# Tuning a minibinder against an XkdN-like protein

The surface to be covered is mostly helical, with some strand and loop, and it mixes hydrophobic side chains with polar and charged ones. It belongs to an XkdN-like protein from Bacillaceae, shown here as what may be a single domain.

Target: MANTSQDVLSAFLTAEIKVEKPVSIPRLGVELIVKALDGKTIGKINEQSTHYVVRGSKREPQLDEQKFGGLLIASACTNISFGDPQMLERYSASDAGDCVQKALLAGEMAKLTKEIMKISGFEDFNDQIEEAKN

Starting 94-residue minibinder: SGENAQTLKRFAVRFPESFMLFYLKYVNDLRKYLREKGVSKETIERLINAMREISNFGLGHKDDKEAVAEFTEKKLSEFSEDVLGLLIEFMQQQ

This is the structural model for those sequences.
Amino acid sequence: MANTSQDVLSAFLTAEIKVEKPVSIPRLGVELIVKALDGKTIGKINEQSTHYVVRGSKREPQLDEQKFGGLLIASACTNISFGDPQMLERYSASDAGDCVQKALLAGEMAKLTKEIMKISGFEDFNDQIEEAKN
Amino acid sequence: SGENAQTLKRFAVRFPESFMLFYLKYVNDLRKYLREKGVSKETIERLINAMREISNFGLGHKDDKEAVAEFTEKKLSEFSEDVLGLLIEFMQQQ
């Protein structure tokens, strides 16, 4: 039975907007709750994490990967604010993204980044590669 | 350029966030996979660096698909279709 236009509309209107997942950080004995981020938010984080290097006659963007990861995690985490004054003071951080970089180990940041991008819908590589063959 | 280079170029242009995610999440597993397939360490590291550069460029130029295509094609031209095919194969297994 094919879906009607009203069935499709209803699905979009009732869809759960907030997708969240706990991610274990064993060293700290806690779980961080991360939410899905939309493309607009990820794009903004990319812009904030990109600087330009002059190479010959062209400007080339260079992504600061540590800054990108820090801002991504800070934006997605829902059960603690890395921008909280107590957090910034504890880790001698200038902002939330910097705080993430100082508070978490590299492997913990990699784990969180992976899970955030996964729940944000960026893990359909097989389908995307198949589309790109055309 | 060959079919595999074109596929990777279109992937980088159409799905720049996914390209970056793949790089960030799977680069170490990719190294292992390529080594097991007999790709030299030098070629592996050159490919990984090219992917990093493509990721950076693609996310920084999302509104300029032609520039991303040109940049990506240039970077991928240094690699054989066989190596690029292994990369695609690995990406599709993830």
């Amino acid at each position: 039975m094919a879906n009607t236009s009203q069935d499709v509309l209803s699905a979009f209107l009732t869809a759960e907007i907030k997708v969240e997942k706990p991610v274990s950080i064993p060293r700290l004995g806690v779980e961080l709750i991360v939410k899905a981020l939309d493309g607009k938010t990820i794009g903004k984080i990319n812009e904030q994490s990109t600087h330009y290097v002059v190479r010959g006659s062209k400007r080339e963007p260079q992504l600061d990967e540590q800054k990108f990861g820090g801002l991504l995690i800070a934006s997605a985490c829902t059960n603690i604010s890395f921008g909280d004054p107590q957090m910034l003071e504890r880790y001698s951080a200038s902002d939330a993204g910097d705080c993430v970089q100082k508070a978490l180990l590299a492997g913990e940041m990699a784990k969180l980044t992976k899970e955030i991008m996964k729940i944000s819908g960026f893990e359909d590589f097989n389908d995307q590669i198949e589309e790109a063959k055309n | 350029s060959g079919e595999n280079a074109q596929t990777l170029k279109r992937f980088a242009v159409r799905f720049p966030e996914s390209f970056m995610l793949f790089y960030l999440k799977y680069v170490n597993d990719l190294r292992k996979y390529l080594r097991e397939k007999g790709v030299s360490k030098e070629t592996i590291e050159r490919l990984i660096n090219a992917m990093r550069e493509i990721s950076n460029f693609g996310l920084g130029h999302k509104d300029d698909k032609e520039a991303v295509a040109e940049f990506t094609e240039k970077k991928l031209s240094e690699f054989s279709e066989d190596v690029l095919g292994l990369l695609i194969e690995f990406m599709q297994q993830q």

All structures and binding effects described here come from computation, not measurement. Every change is made to the binder, starting from the best design so far.

## Y26R

The starting design has no reliable pose, so the partners of Y26, in helix 2, are unknown. Does Y26R damage predicted binding? It does; binding suffers, and the change is dropped. The variant cannot be placed reliably either, so contacts offer no explanation.

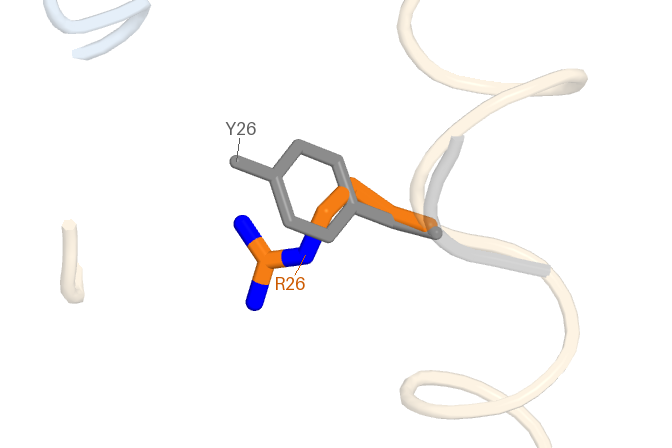
Y26R, with the old binder laid onto the new pose, the old side chain gray and the new one orange; target residues, blue in close-ups, are too distant to appear. The close-ups each come from a single predicted structure, whose polar contacts are dashed; a bond that most other predictions lack is treated as absent in the text.

## F15R/L21M

F15 lies in a loop and L21 in helix 2, neither with known partners. If F15R/L21M were built, would it be expected to outbind the starting design? Most likely, yes, and both changes are kept.

A credible pose emerges. R15 lies against target Q128 and forms a salt bridge with E131, while M21 meets the target's hydrophobic I42, F68, M117 and F122. Both pairings make chemical sense, and either could be responsible.

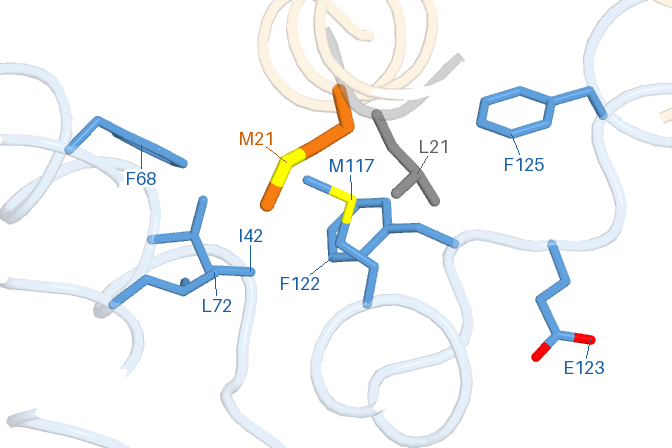
L21M among target I42, F68, M117 and F122.

## N56F/Q92N

N56, in helix 3, hydrogen-bonds to the backbone of target P61, and Q92, in helix 5, to target N126, E130 and K133. Does N56F/Q92N leave predicted binding intact? No, it impairs binding and is discarded. The pose becomes uncertain, perhaps through lost hydrogen bonds, but this variant cannot separate the two changes.

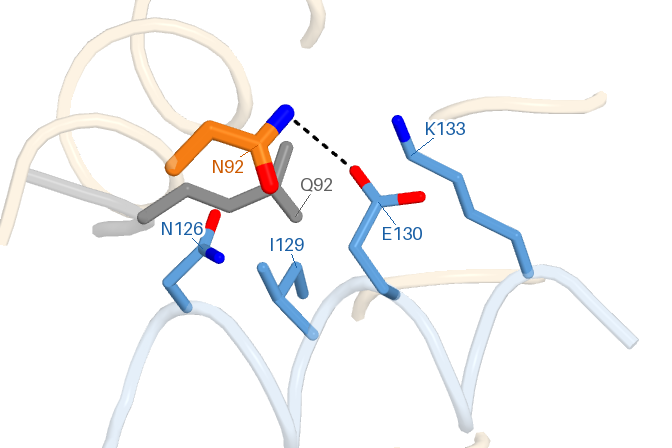
Q92N beside target N126, I129, E130 and K133.

## M21I

M21 touches target I42, F68, M117 and F122. Does M21I disrupt the modelled association? No, it is about the same, and methionine stays. The shorter, branched isoleucine reaches only M117 and F122 of that group, so partial coverage of the patch seems tolerable.

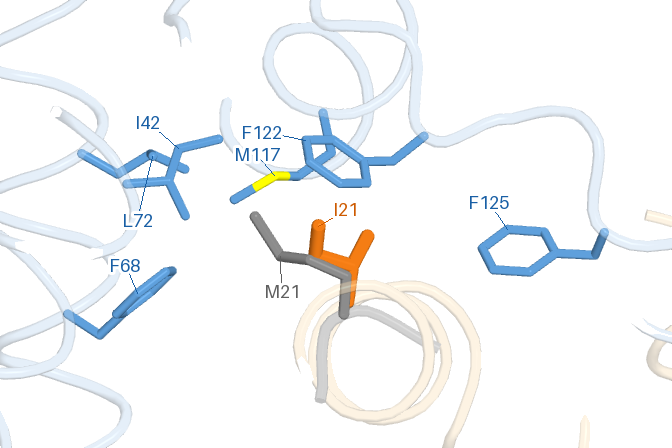
M21I among target I42, F68, M117 and F122.

## F22Y/L24H

In helix 2, F22 rests on target F125, and L24 on target L63, E65 and F68. Is F22Y/L24H predicted to damage binding? It is, and the pair is rejected. No dependable pose remains. Both changes bring polar groups to largely hydrophobic contacts, which may be the cost.

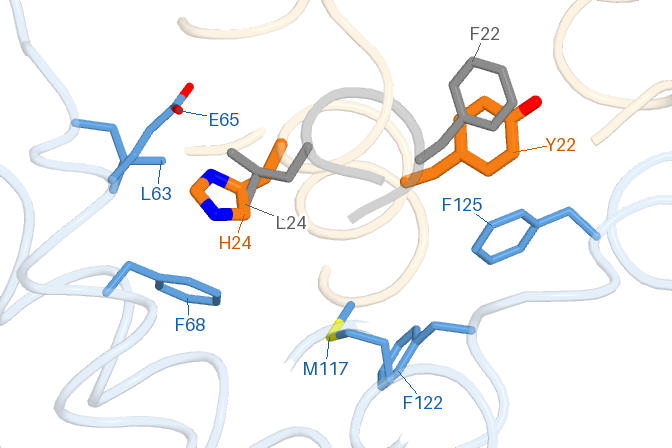
F22Y/L24H with target L63, E65, F68 and F125.

## Q92Y

Q92 hydrogen-bonds to target N126, E130 and K133. Would a Q92Y variant beat the best design so far? Probably not; they are predicted to be even, so glutamine stays. Tyrosine keeps the bonds to target E130 and K133 and lies against I129, apparently a fair substitute.

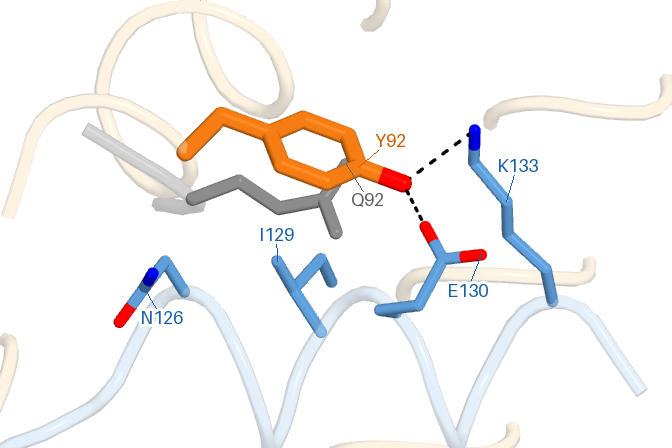
Q92Y beside target N126, I129, E130 and K133.

## M20V

M20, in helix 2, contacts target N46 and F68. Does M20V leave computed binding intact? Yes, essentially untouched, and it is not adopted. Valine merely grazes target L63, suggesting that the methionine's contacts contribute little.

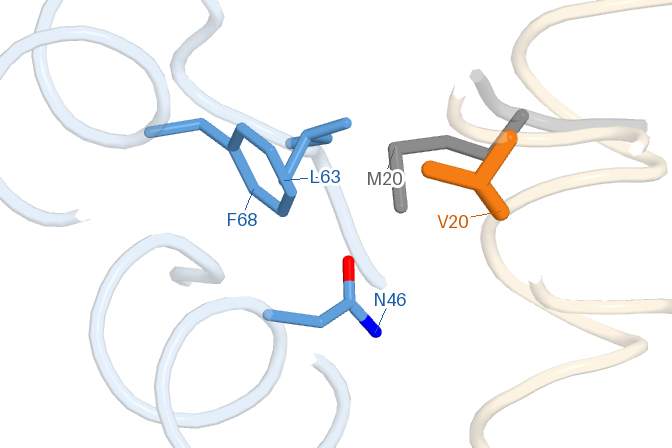
M20V near target N46, L63 and F68.

## S18N/R52S

S18, in helix 2, hydrogen-bonds to target Q128, and R52, in helix 3, to target Q62. Does S18N/R52S disrupt the predicted association? No, it is about level, and neither change is kept. N18 preserves the bond to target Q128, while S52 only brushes target E65. The arginine's bond may be dispensable, or its loss offset.

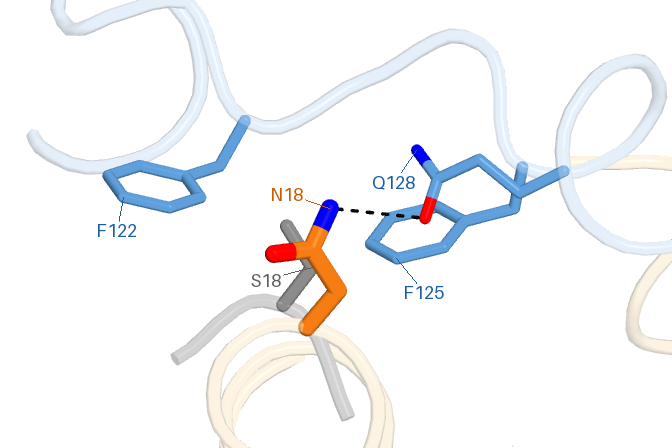
S18N near target F122, F125 and Q128.

## Q92N

Q92 still bonds to target N126, E130 and K133. Does Q92N alone damage predicted binding? It doesn't; binding is stable, and the design stays as it was. The shorter asparagine scarcely reaches those partners, so their hydrogen bonds look inessential. The earlier N56F/Q92N loss therefore points to N56F, alone or in combination.

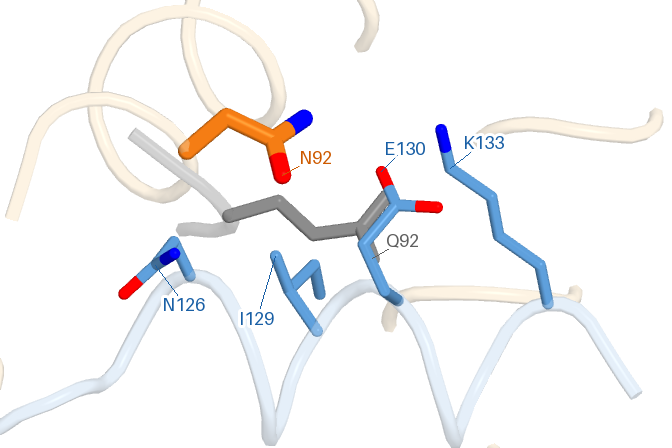
Q92N with target N126, I129, E130 and K133.

## L59Y

L59, in helix 3, leans on target N46. Would L59Y be expected to bind better than the best design so far? Probably not; they would be even, so leucine remains. Tyrosine also meets target N46, and contacts gained and lost elsewhere may cancel.

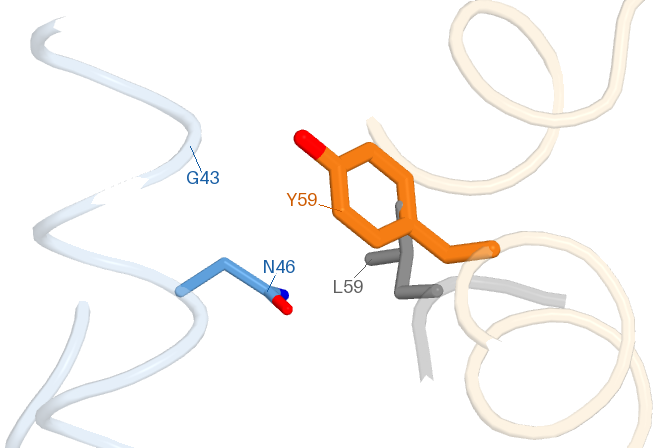
L59Y beside target G43 and N46.

## V27K

V27, in helix 2, has no consistent contact with the target. Does V27K leave predicted binding intact? Yes, and it improves it, so the change is carried forward. Lysine forms a salt bridge with target E65; its length and positive charge probably put an idle position to use.

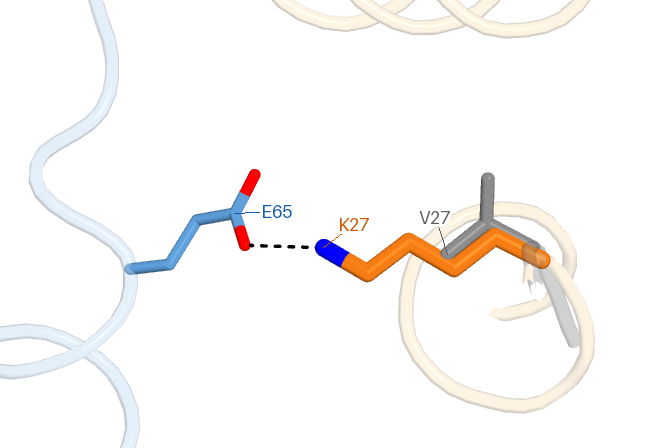
V27K beside target E65.

## L59M

L59 still rests against target N46. Does L59M disrupt the modelled association? No, association is greatly promoted, and methionine is kept.

M59 touches the same N46. Elsewhere, binder R14 gains a hydrogen bond to the backbone of target N134, and binder Q92 loses its bond to target K133. A flexible, unbranched chain may fit better than leucine or tyrosine, but the contacts do not explain so large a gain.

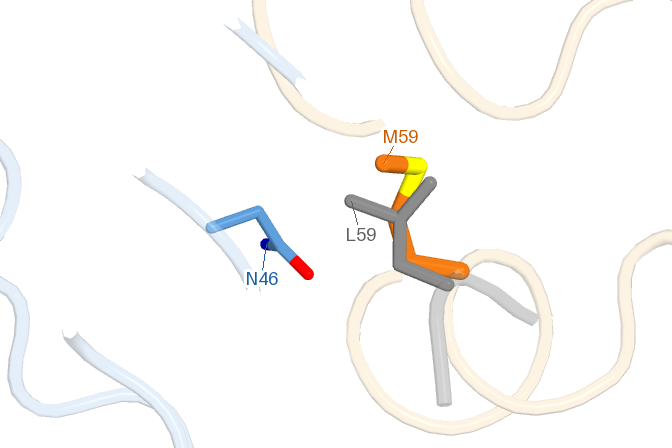
L59M beside target N46.

## T7R/R10L

In helix 1, T7 touches target A132 and K133, while R10 hydrogen-bonds to their backbone. Does T7R/R10L harm computed binding? It does; binding suffers, and both changes are dropped.

R7 forms a salt bridge with target E130 but approaches the target's positive K133. L10 cannot make the backbone bonds, and binder R14 loses its own to target N134. Repulsion, lost bonds or both could be responsible.

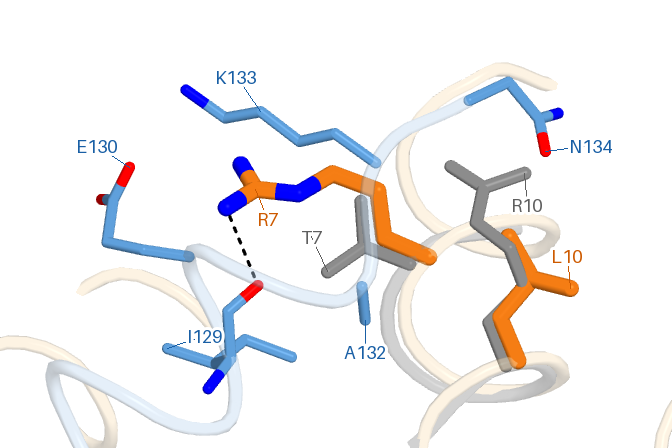
T7R/R10L with target I129, E130, A132, K133 and N134.

## L24H

L24 now sits against target L63, E65, F68 and M117. If L24H were built alone, would it beat the best design so far? Probably not; it is predicted to fall far short, and leucine stays.

Histidine retains only target L63 and F68, and binder M21 loses contact with F68 as well. A polar ring seems ill suited to this largely hydrophobic site, which may also account for the F22Y/L24H result.

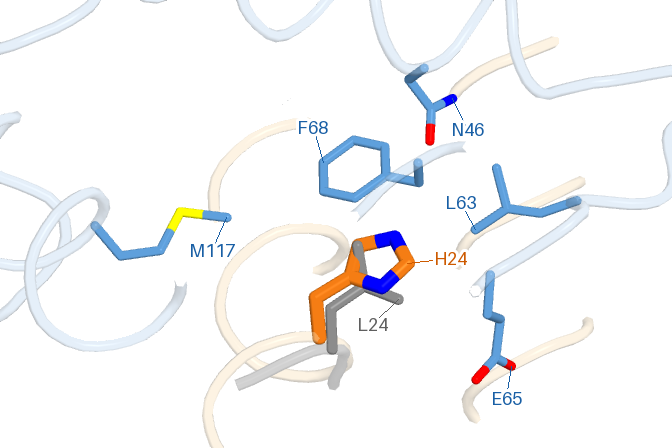
L24H among target L63, E65, F68 and M117.

## K25V/G60R

K25, in helix 2, contacts target K114 and M117, while G60, in helix 3, just skims target Y52. Does K25V/G60R preserve predicted binding? Yes, and it improves it; both changes are kept.

V25 holds the same partners without placing a positive charge beside target K114. R60 hydrogen-bonds to target N46 and lies along the target's E47 and P61. Less repulsion or added contact could explain the gain, so neither change gets sole credit.

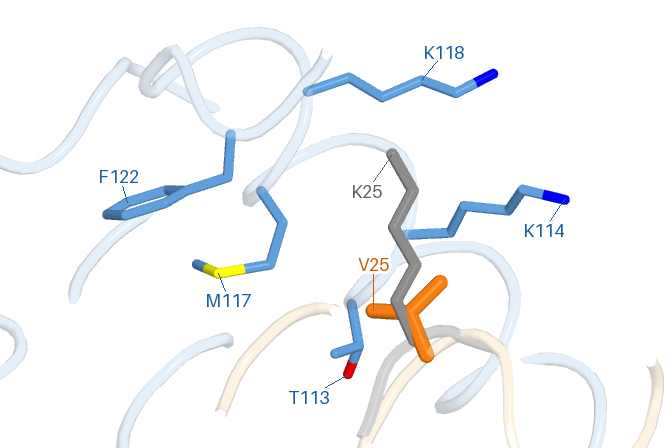
K25V near target T113, K114, M117 and K118.

## T7V

T7 rests on target A132 and K133. Does T7V disrupt the computed association? No, it is essentially unaffected, and threonine stays. The similarly shaped valine keeps both contacts, suggesting that the hydroxyl matters little.

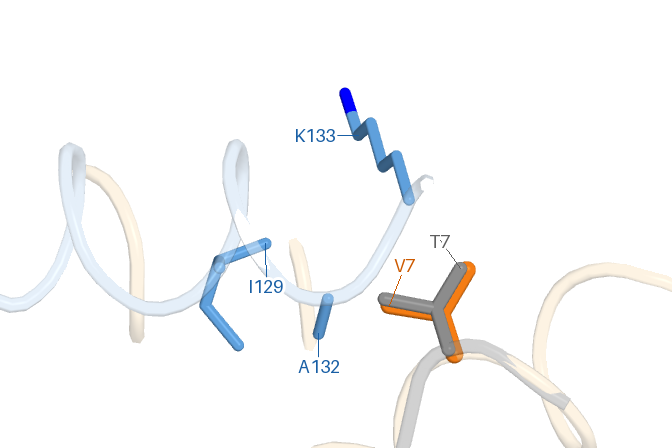
T7V beside target I129, A132 and K133.

## M21F

M21 now touches target F68, M117 and F122. Does M21F damage predicted binding? It doesn't; binding improves, and the change is kept. Phenylalanine holds those partners and adds target I42 and L72. Its ring probably fills the hydrophobic patch more fully than methionine or isoleucine.

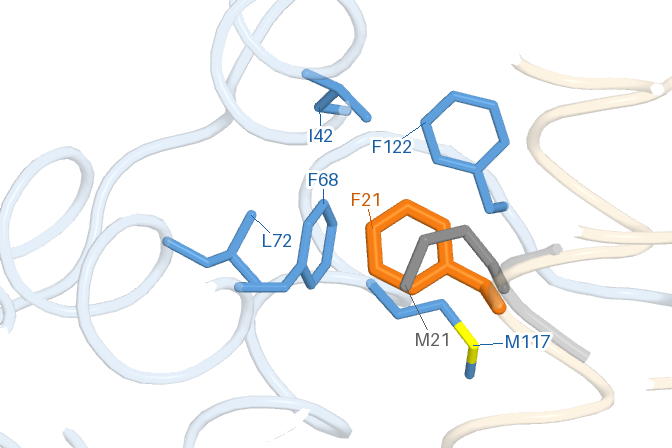
M21F among target I42, F68, L72, M117 and F122.

## F15R/L21F/K25V/V27K/L59M/G60R

The best design overall carries these six changes. It has a confidently modelled interface and is predicted to bind far better than the start.

Final design: SGENAQTLKRFAVRRPESFMFFYLVYKNDLRKYLREKGVSKETIERLINAMREISNFGMRHKDDKEAVAEFTEKKLSEFSEDVLGLLIEFMQQQ

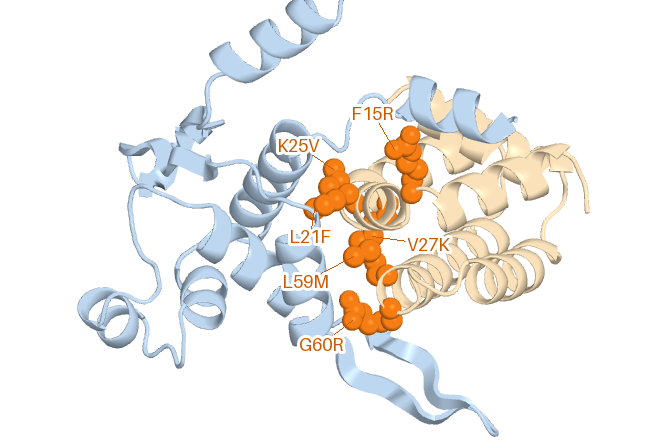
The whole final complex, with the target pale blue, the binder pale orange and side chains that differ from the start as orange spheres.

## What this target wants from a binder

The predictions favor a hydrophobic center on binder helix 2: an aromatic ring at 21 for the target patch around F68, M117 and F122, and leucine at 24 against target L63 and F68. On helix 3, they strongly prefer methionine at 59, beside target N46, to leucine or tyrosine.

Around that center they favor long, positive side chains, most clearly lysine at 27 opposite target E65. Arginine at 15 near target E131, arginine at 60 near target N46, and arginine at 10 along the target's C-terminal backbone have support only from paired changes, as does an uncharged valine at 25 beside target K114. Binder positions 20 and 92 tolerate the single changes tried, and 7 accepts valine.

Above all, the predictions argue against histidine at 24. They also disfavor arginine at 26 and, less certainly, phenylalanine at 56 and a positive charge at 7 next to target K133.